# Reading a minibinder interface on a DUF3833 family protein

An aspartate on a β-strand marks this site on a DUF3833 family protein from Prosthecobacter sp. Other acidic residues lie to one side of it, and nonpolar residues and histidines to the other. The binder is a 73-residue miniprotein. None of these designs has been made or assayed, so all structures and binding effects are predictions.

Target sequence: MSLVSHALAWVTLGLCLCGGLASCSGSRARDFADKGPPLDPKAYFSGHLQSSGMVQNHGGKVRDEFTTRIHGVPSQKGLLLIQDFTFASGRKVHRVWDIDVLDAHHFEGEASDGVGLARGEAWGNAFEWNYTLAVPKGGRKFDINFHQIMLLQPDGTLLNRAQFGKFGLRLGTVTESFRKLPR

Starting binder: MSEALKKRINAEKPLLAKEVLRTGKAAEVDFELEGKAVNVKAYRNIRDRIIFEVLIEEDGEKEYYASEIPANQ

Modelled complex:
Amino acid sequence: MSLVSHALAWVTLGLCLCGGLASCSGSRARDFADKGPPLDPKAYFSGHLQSSGMVQNHGGKVRDEFTTRIHGVPSQKGLLLIQDFTFASGRKVHRVWDIDVLDAHHFEGEASDGVGLARGEAWGNAFEWNYTLAVPKGGRKFDINFHQIMLLQPDGTLLNRAQFGKFGLRLGTVTESFRKLPR
Amino acid sequence: MSEALKKRINAEKPLLAKEVLRTGKAAEVDFELEGKAVNVKAYRNIRDRIIFEVLIEEDGEKEYYASEIPANQ
């Protein structure tokens, strides 16, 4: 067995261990189980909301900014969430989430521009959401994975930080703040 | 939303759902009522529901509504 084969076996073992730890390396919603104010995602996103945010690349450079108008419509099983994005670049995106509340902590959904199912958890003041979107770029569409955690603040704003990437490579982040509109 | 608008939108939803189920493709309809432009769109999602999106537009102002039914009913 060559030296290359031995080196690959050790790197593979190390990557498996790091991979297991990496799947738990970021903040998870359960880490916030004892923190307030308590977030009920269905209740929070029901009605009309607005958000503002920014998109950064891997190096931290701000690449775009956006606002959203949001209308959440409660359903028997969960929530239909309509998002209407306006980007400073001039791009507009319209997305509808069909979200089920599976139990007190677990959520499942799908986006109108999504790939497969989204899943998440709510604990304490946190809501974690994982999904894949088919994102248009340069006349093509790319499946981009998103992992986000939202934290409800004492003043009722909801802070969101998302990481997005492809094939395990982090391409950038989104930072976003939601607020409920009076209505 | 006026009762006339609600009635017309609710009349369109079953027709769009039937078309989606027949063709497997999204379906939509446009109409005007009470000076408002209305679009109703339907499609079938991964979990086998029909999603309805309603867009109502007047003087450049847009309002969106959504609803869903099981596709197997």

At the start, binder N45, R47 and R49 face the target's acidic patch: D98, D100, E108 and E110. The binder's fourth strand, carrying Y64, Y65, A66 and E68, runs past target H71, L80 and I82. Each variant alters one binder residue in the running best and is compared with that design.

## I51D

I51D is predicted to be severely damaging. Binder I51, on the third strand, rests against target D98, whereas the variant has no reliable modelled placement. Putting a carboxylate beside another carboxylate probably causes repulsion.

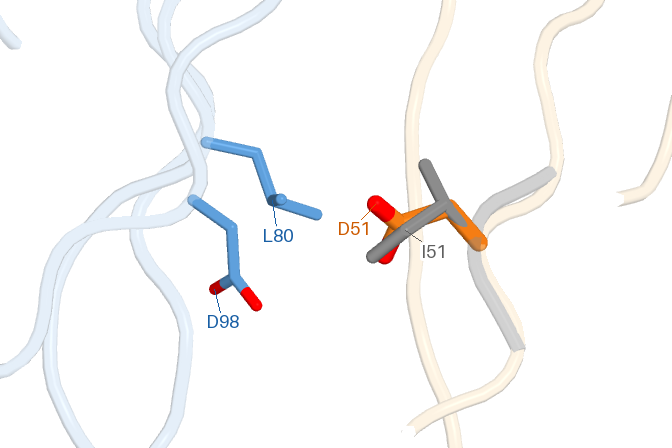
I51D overlaid on the earlier design's pose near target L80 and D98, with the old side chain gray, the new one orange and target residues blue. Dashes in these pictures mark polar contacts in a single prediction; the discussion ignores those that don't recur across predictions.

## A66Q

For A66Q, the predicted effect is strongly negative. The alanine's methyl group sits against target L80 and I82, and with glutamine no credible complex emerges. A long, polar side chain likely fits poorly in this nonpolar spot.

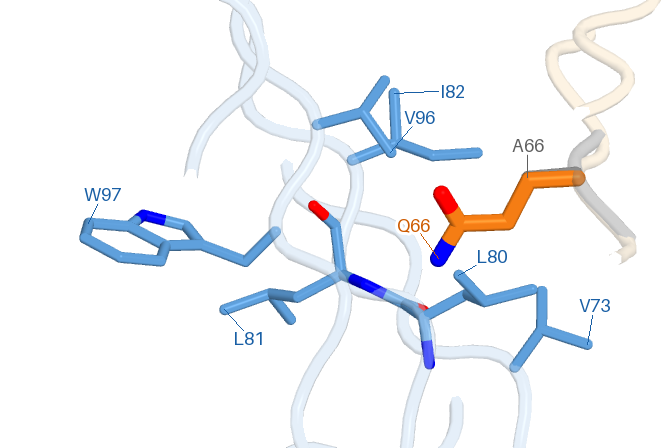
A66Q superimposed on the earlier design's pose, with target V73, L80, I82 and V96.

## Y64Q

Y64Q is predicted to be advantageous. The tyrosine touches target I82, D84 and H94, and its backbone hydrogen-bonds to H71. Glutamine keeps that bond and the I82 contact but gives up the others. Fewer contacts do not explain a gain, though a flexible amide may suit this partly polar surface better than a ring. This variant becomes the running best.

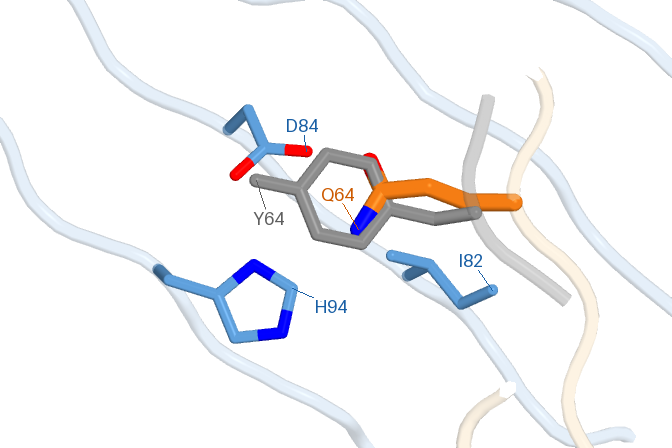
Y64Q beside target I82, D84 and H94.

## N45S

N45S has a strongly negative predicted effect. In the running best, this second-strand asparagine hydrogen-bonds to target D98 and leans on E110. The shorter serine only hydrogen-bonds to E110. Binder R47 also loses its salt bridge to E110, and binder E68 is no longer near D98, suggesting a disturbance beyond the changed residue.

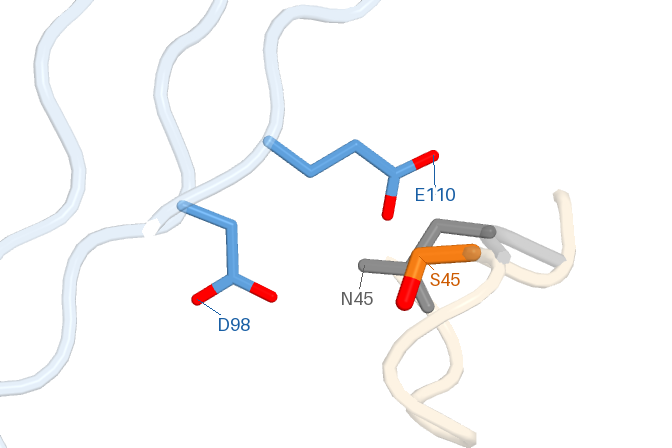
N45S with target D98 and E110.

## Y43V

Y43V is predicted to be damaging. The tyrosine, on the second strand, only grazes target V96 and S112, and valine makes no lasting contact. Binder E53 gains packing against target H94, yet the design still suffers. The ring may shield the interface edge or support the binder's own sheet.

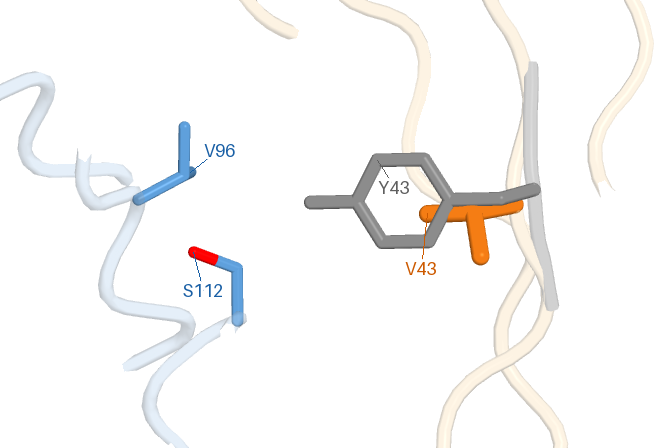
Y43V near target V96 and S112.

## Y65F

The change Y65F is predicted to be tolerated. Both rings lie against target H71, so the hydroxyl appears dispensable. With nothing gained, the running best keeps tyrosine.

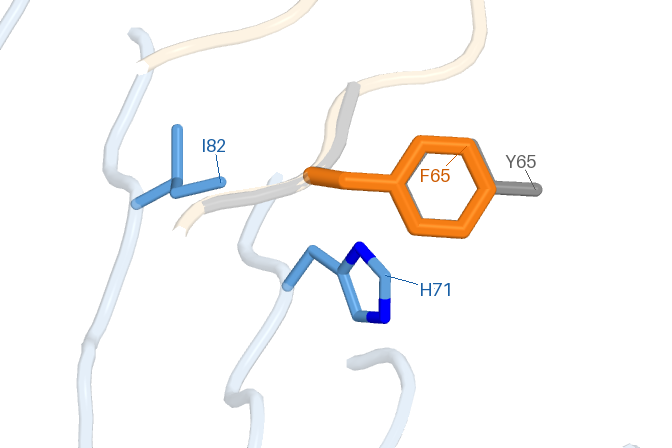
Y65F next to target H71 and I82.

## R47H

The predicted effect of R47H is sharply negative. From its loop, binder R47 forms salt bridges with target D98, D100, E108 and E110. It also hydrogen-bonds to the D98 backbone, touches G109, E110 and L117, and bonds to E110 through its own backbone. The histidine variant cannot be docked with confidence. Shorter and mostly uncharged, histidine presumably cannot span this acidic patch.

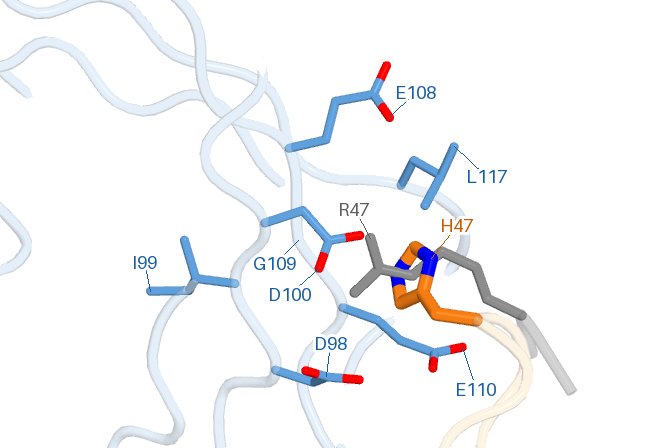
R47H among target D98, D100, E108, E110 and L117.

## R49Q

R49Q is predicted to be highly damaging. Binder R49, on the third strand, forms salt bridges with target D98 and D100, although the like-charged K77 is nearby. With neutral glutamine, the binder's position becomes uncertain. Attraction to the aspartates seems to outweigh any repulsion from the lysine.

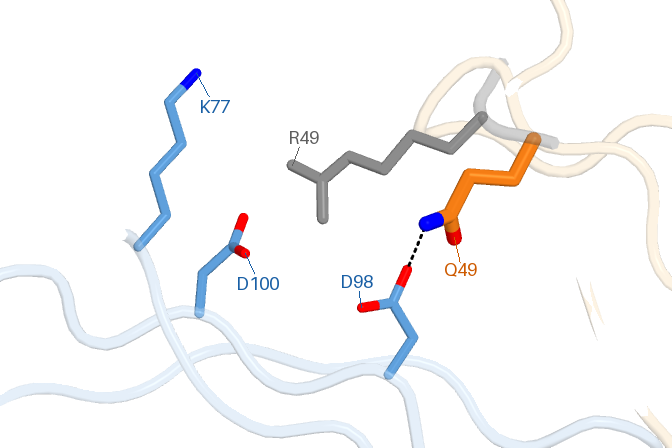
R49Q with target K77, D98 and D100.

## R49E

Reversing the charge with R49E gives a strongly negative predicted effect. Glutamate could in principle pair with target K77, but it would also confront D98 and D100, the arginine's partners. No dependable binding arrangement appears, consistent with a need for positive charge here.

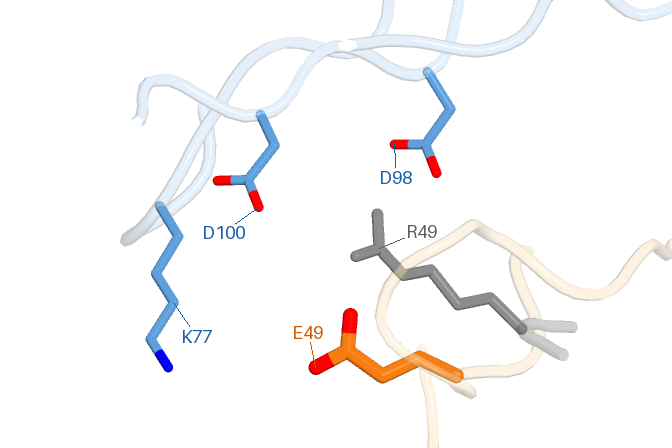
R49E shown with target K77, D98 and D100.

## E68Y

For E68Y, the predicted effect is positive. The glutamate touches target L80 but brings a negative charge close to D98. Tyrosine lies against L80, D98 and the loop residues S75 and Q76, and its backbone hydrogen-bonds to Q76. Binder R49 also gains packing against D98. Charge relief and broader contact probably both contribute, and the running best now carries Y64Q + E68Y.

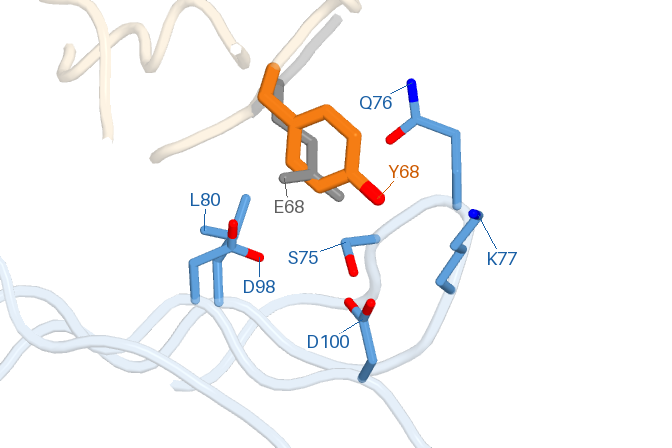
E68Y alongside target S75, Q76, L80 and D98.

## R47Y

R47Y is predicted to be damaging. The ring covers target D98, G109, E110 and L117 and hydrogen-bonds to the G109 backbone, but the arginine's salt bridges vanish. Binder N45 loses its packing against E110, and binder I46 its backbone bond to that residue. Surface coverage apparently cannot replace the arginine's polar network.

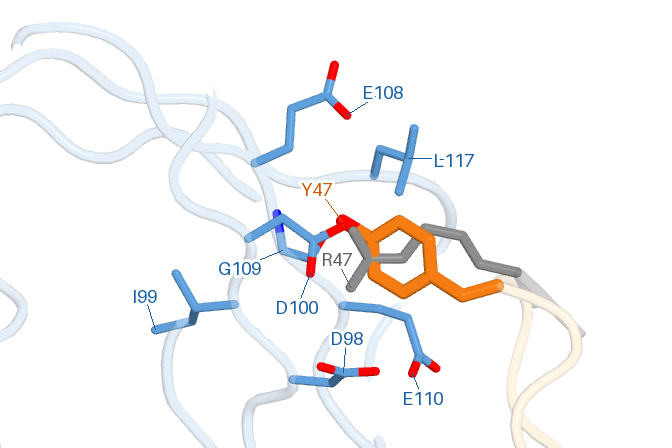
R47Y with target D98, G109, E110 and L117.

## I51W

I51W has a strongly negative predicted effect. Where isoleucine touches only target D98, tryptophan also reaches V96, E110 and S112 and hydrogen-bonds to D98. The added contacts do not account for the loss, though the bulky ring may crowd the interface. Taken with I51D, this suggests a preference for a moderately sized nonpolar residue.

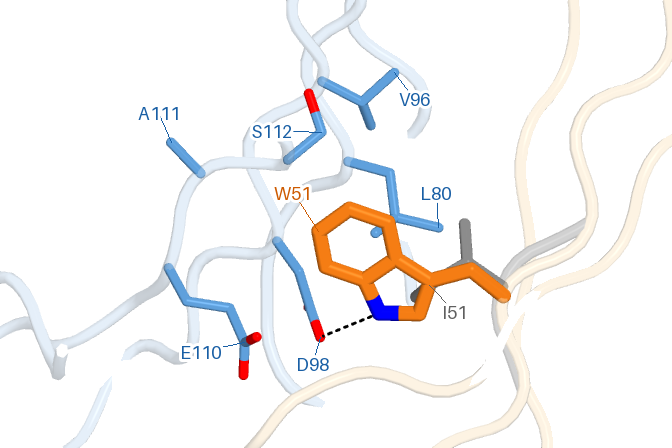
I51W near target V96, D98, E110 and S112.

## A66S

With A66S, the predicted effect is negative. Serine preserves alanine's contacts with target L80 and I82, and binder I46 gains one with L117. The likely cost is burying a hydroxyl against hydrocarbon side chains that cannot hydrogen-bond to it.

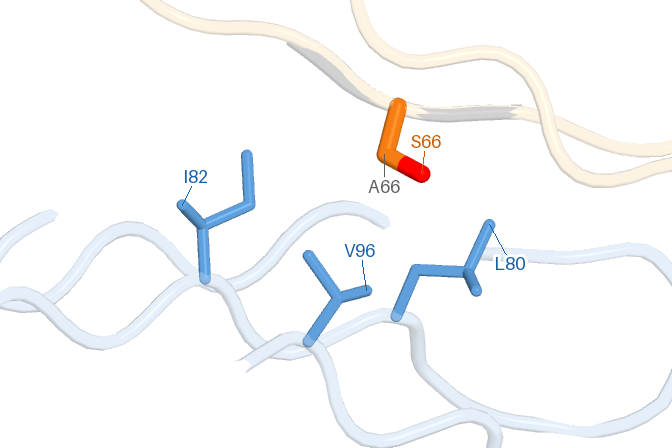
A66S beside target L80, I82 and V96.

## A66Y

A66Y is predicted to be very damaging. Tyrosine keeps the contact with target I82 but loses L80. Binder R47 gains packing against D98, while binder I51 parts from D98, E53 parts from V96, and Q64 loses its backbone bond to H71. The ring seems to wedge the surfaces apart. All the substitutions here point to a tight, nonpolar space.

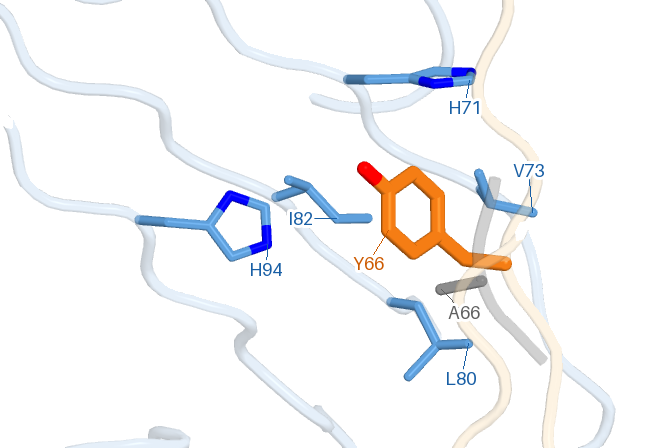
A66Y with target H71, V73, L80 and I82.

## Y65W

Y65W is predicted to be tolerated. Tryptophan maintains the tyrosine's contact with target H71 and extends to V73, without a clear benefit. The position appears to accept aromatic rings of different sizes, and tyrosine stays.

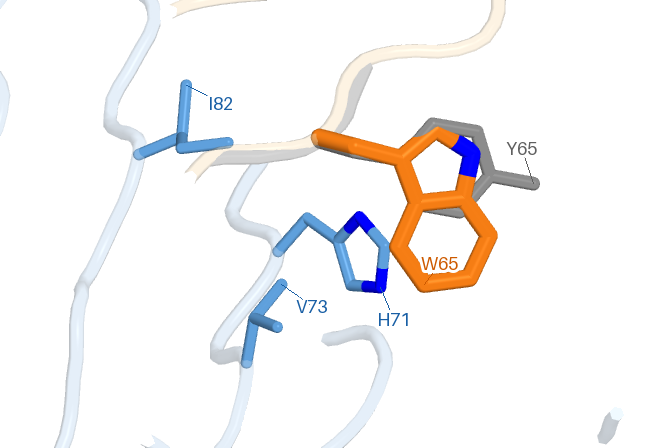
Y65W near target H71, V73 and I82.

## R47E

The predicted effect of R47E is negative. Glutamate retains the backbone bond to target E110 and the contact with L117, but the salt bridges give way to like charges facing D98, D100, E108 and E110. Repulsion is a plausible cause. The contacts leave unexplained why this reversal costs less than histidine did, though that variant lacked E68Y.

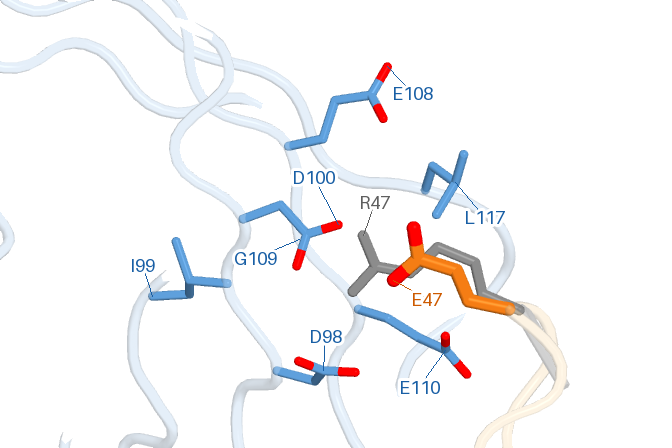
R47E amid target D98, D100, E108, E110 and L117.

## R49P

R49P is predicted to be severely damaging. The arginine now both lies against target D98 and pairs with D98 and D100, whereas the proline variant finds no convincing fit. Like glutamine and glutamate, proline removes the positive charge, and its ring may also distort the strand.

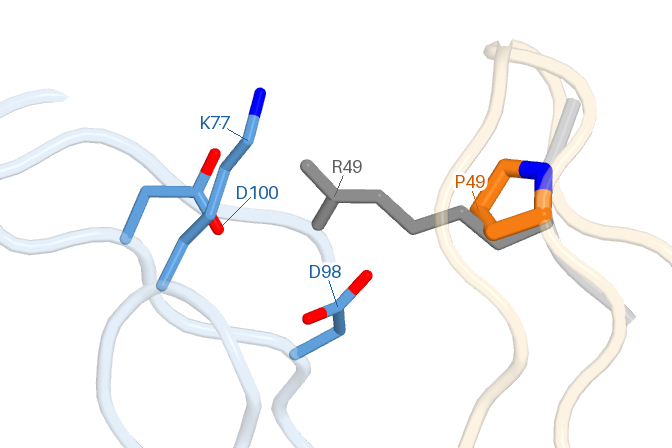
R49P placed on the earlier design's pose, with target K77, D98 and D100.

## N45S in the Y64Q + E68Y background

In this setting, N45S is predicted to be tolerated. The asparagine hydrogen-bonds to target D98 and E110 and rests against E110, while serine keeps just a bond to E110. This time binder R47 holds its salt bridges. The background differs from the earlier test only by E68Y, so the tyrosine may steady the complex enough to absorb the change. The running best retains asparagine.

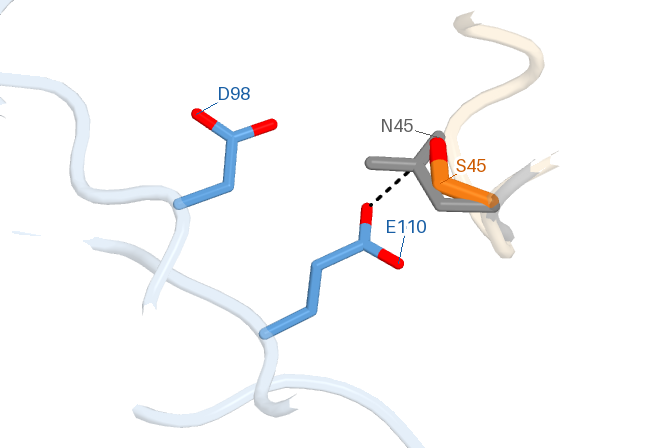
N45S in the Y64Q + E68Y background, with target D98 and E110.

## The final design

The best design overall carries Y64Q + E68Y. It is predicted to be strongly advantageous relative to the start, and its interface is modelled with confidence.

Final binder: MSEALKKRINAEKPLLAKEVLRTGKAAEVDFELEGKAVNVKAYRNIRDRIIFEVLIEEDGEKEQYASYIPANQ

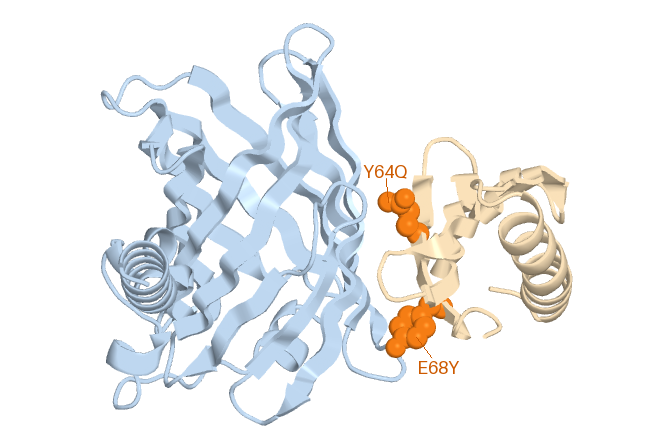
The whole final complex, with the target pale blue, the binder pale orange and the Y64Q + E68Y side chains as orange spheres.

## What this target wants

The predictions favor arginine at binder positions 47 and 49, where long, positive side chains reach into the acidic patch around target D98. Every replacement tried at either position is predicted to be damaging. Asparagine is the safer choice at 45, since serine is tolerated only with Y68 present.

Fit appears to govern the neighboring surface. The predictions favor a small nonpolar alanine at 66, against target L80 and I82, and isoleucine at 51, against D98. They prefer tyrosine to valine at 43 and glutamine to tyrosine at 64, and they accept any of the tested aromatics at 65. At 68 they favor a neutral tyrosine that reaches the target's S75 and Q76 loop.

The features to avoid, by these predictions, are negative charge near target D98, bulky rings at binder 51 or 66, and polar groups at 66. Added contacts alone are a poor guide to predicted binding.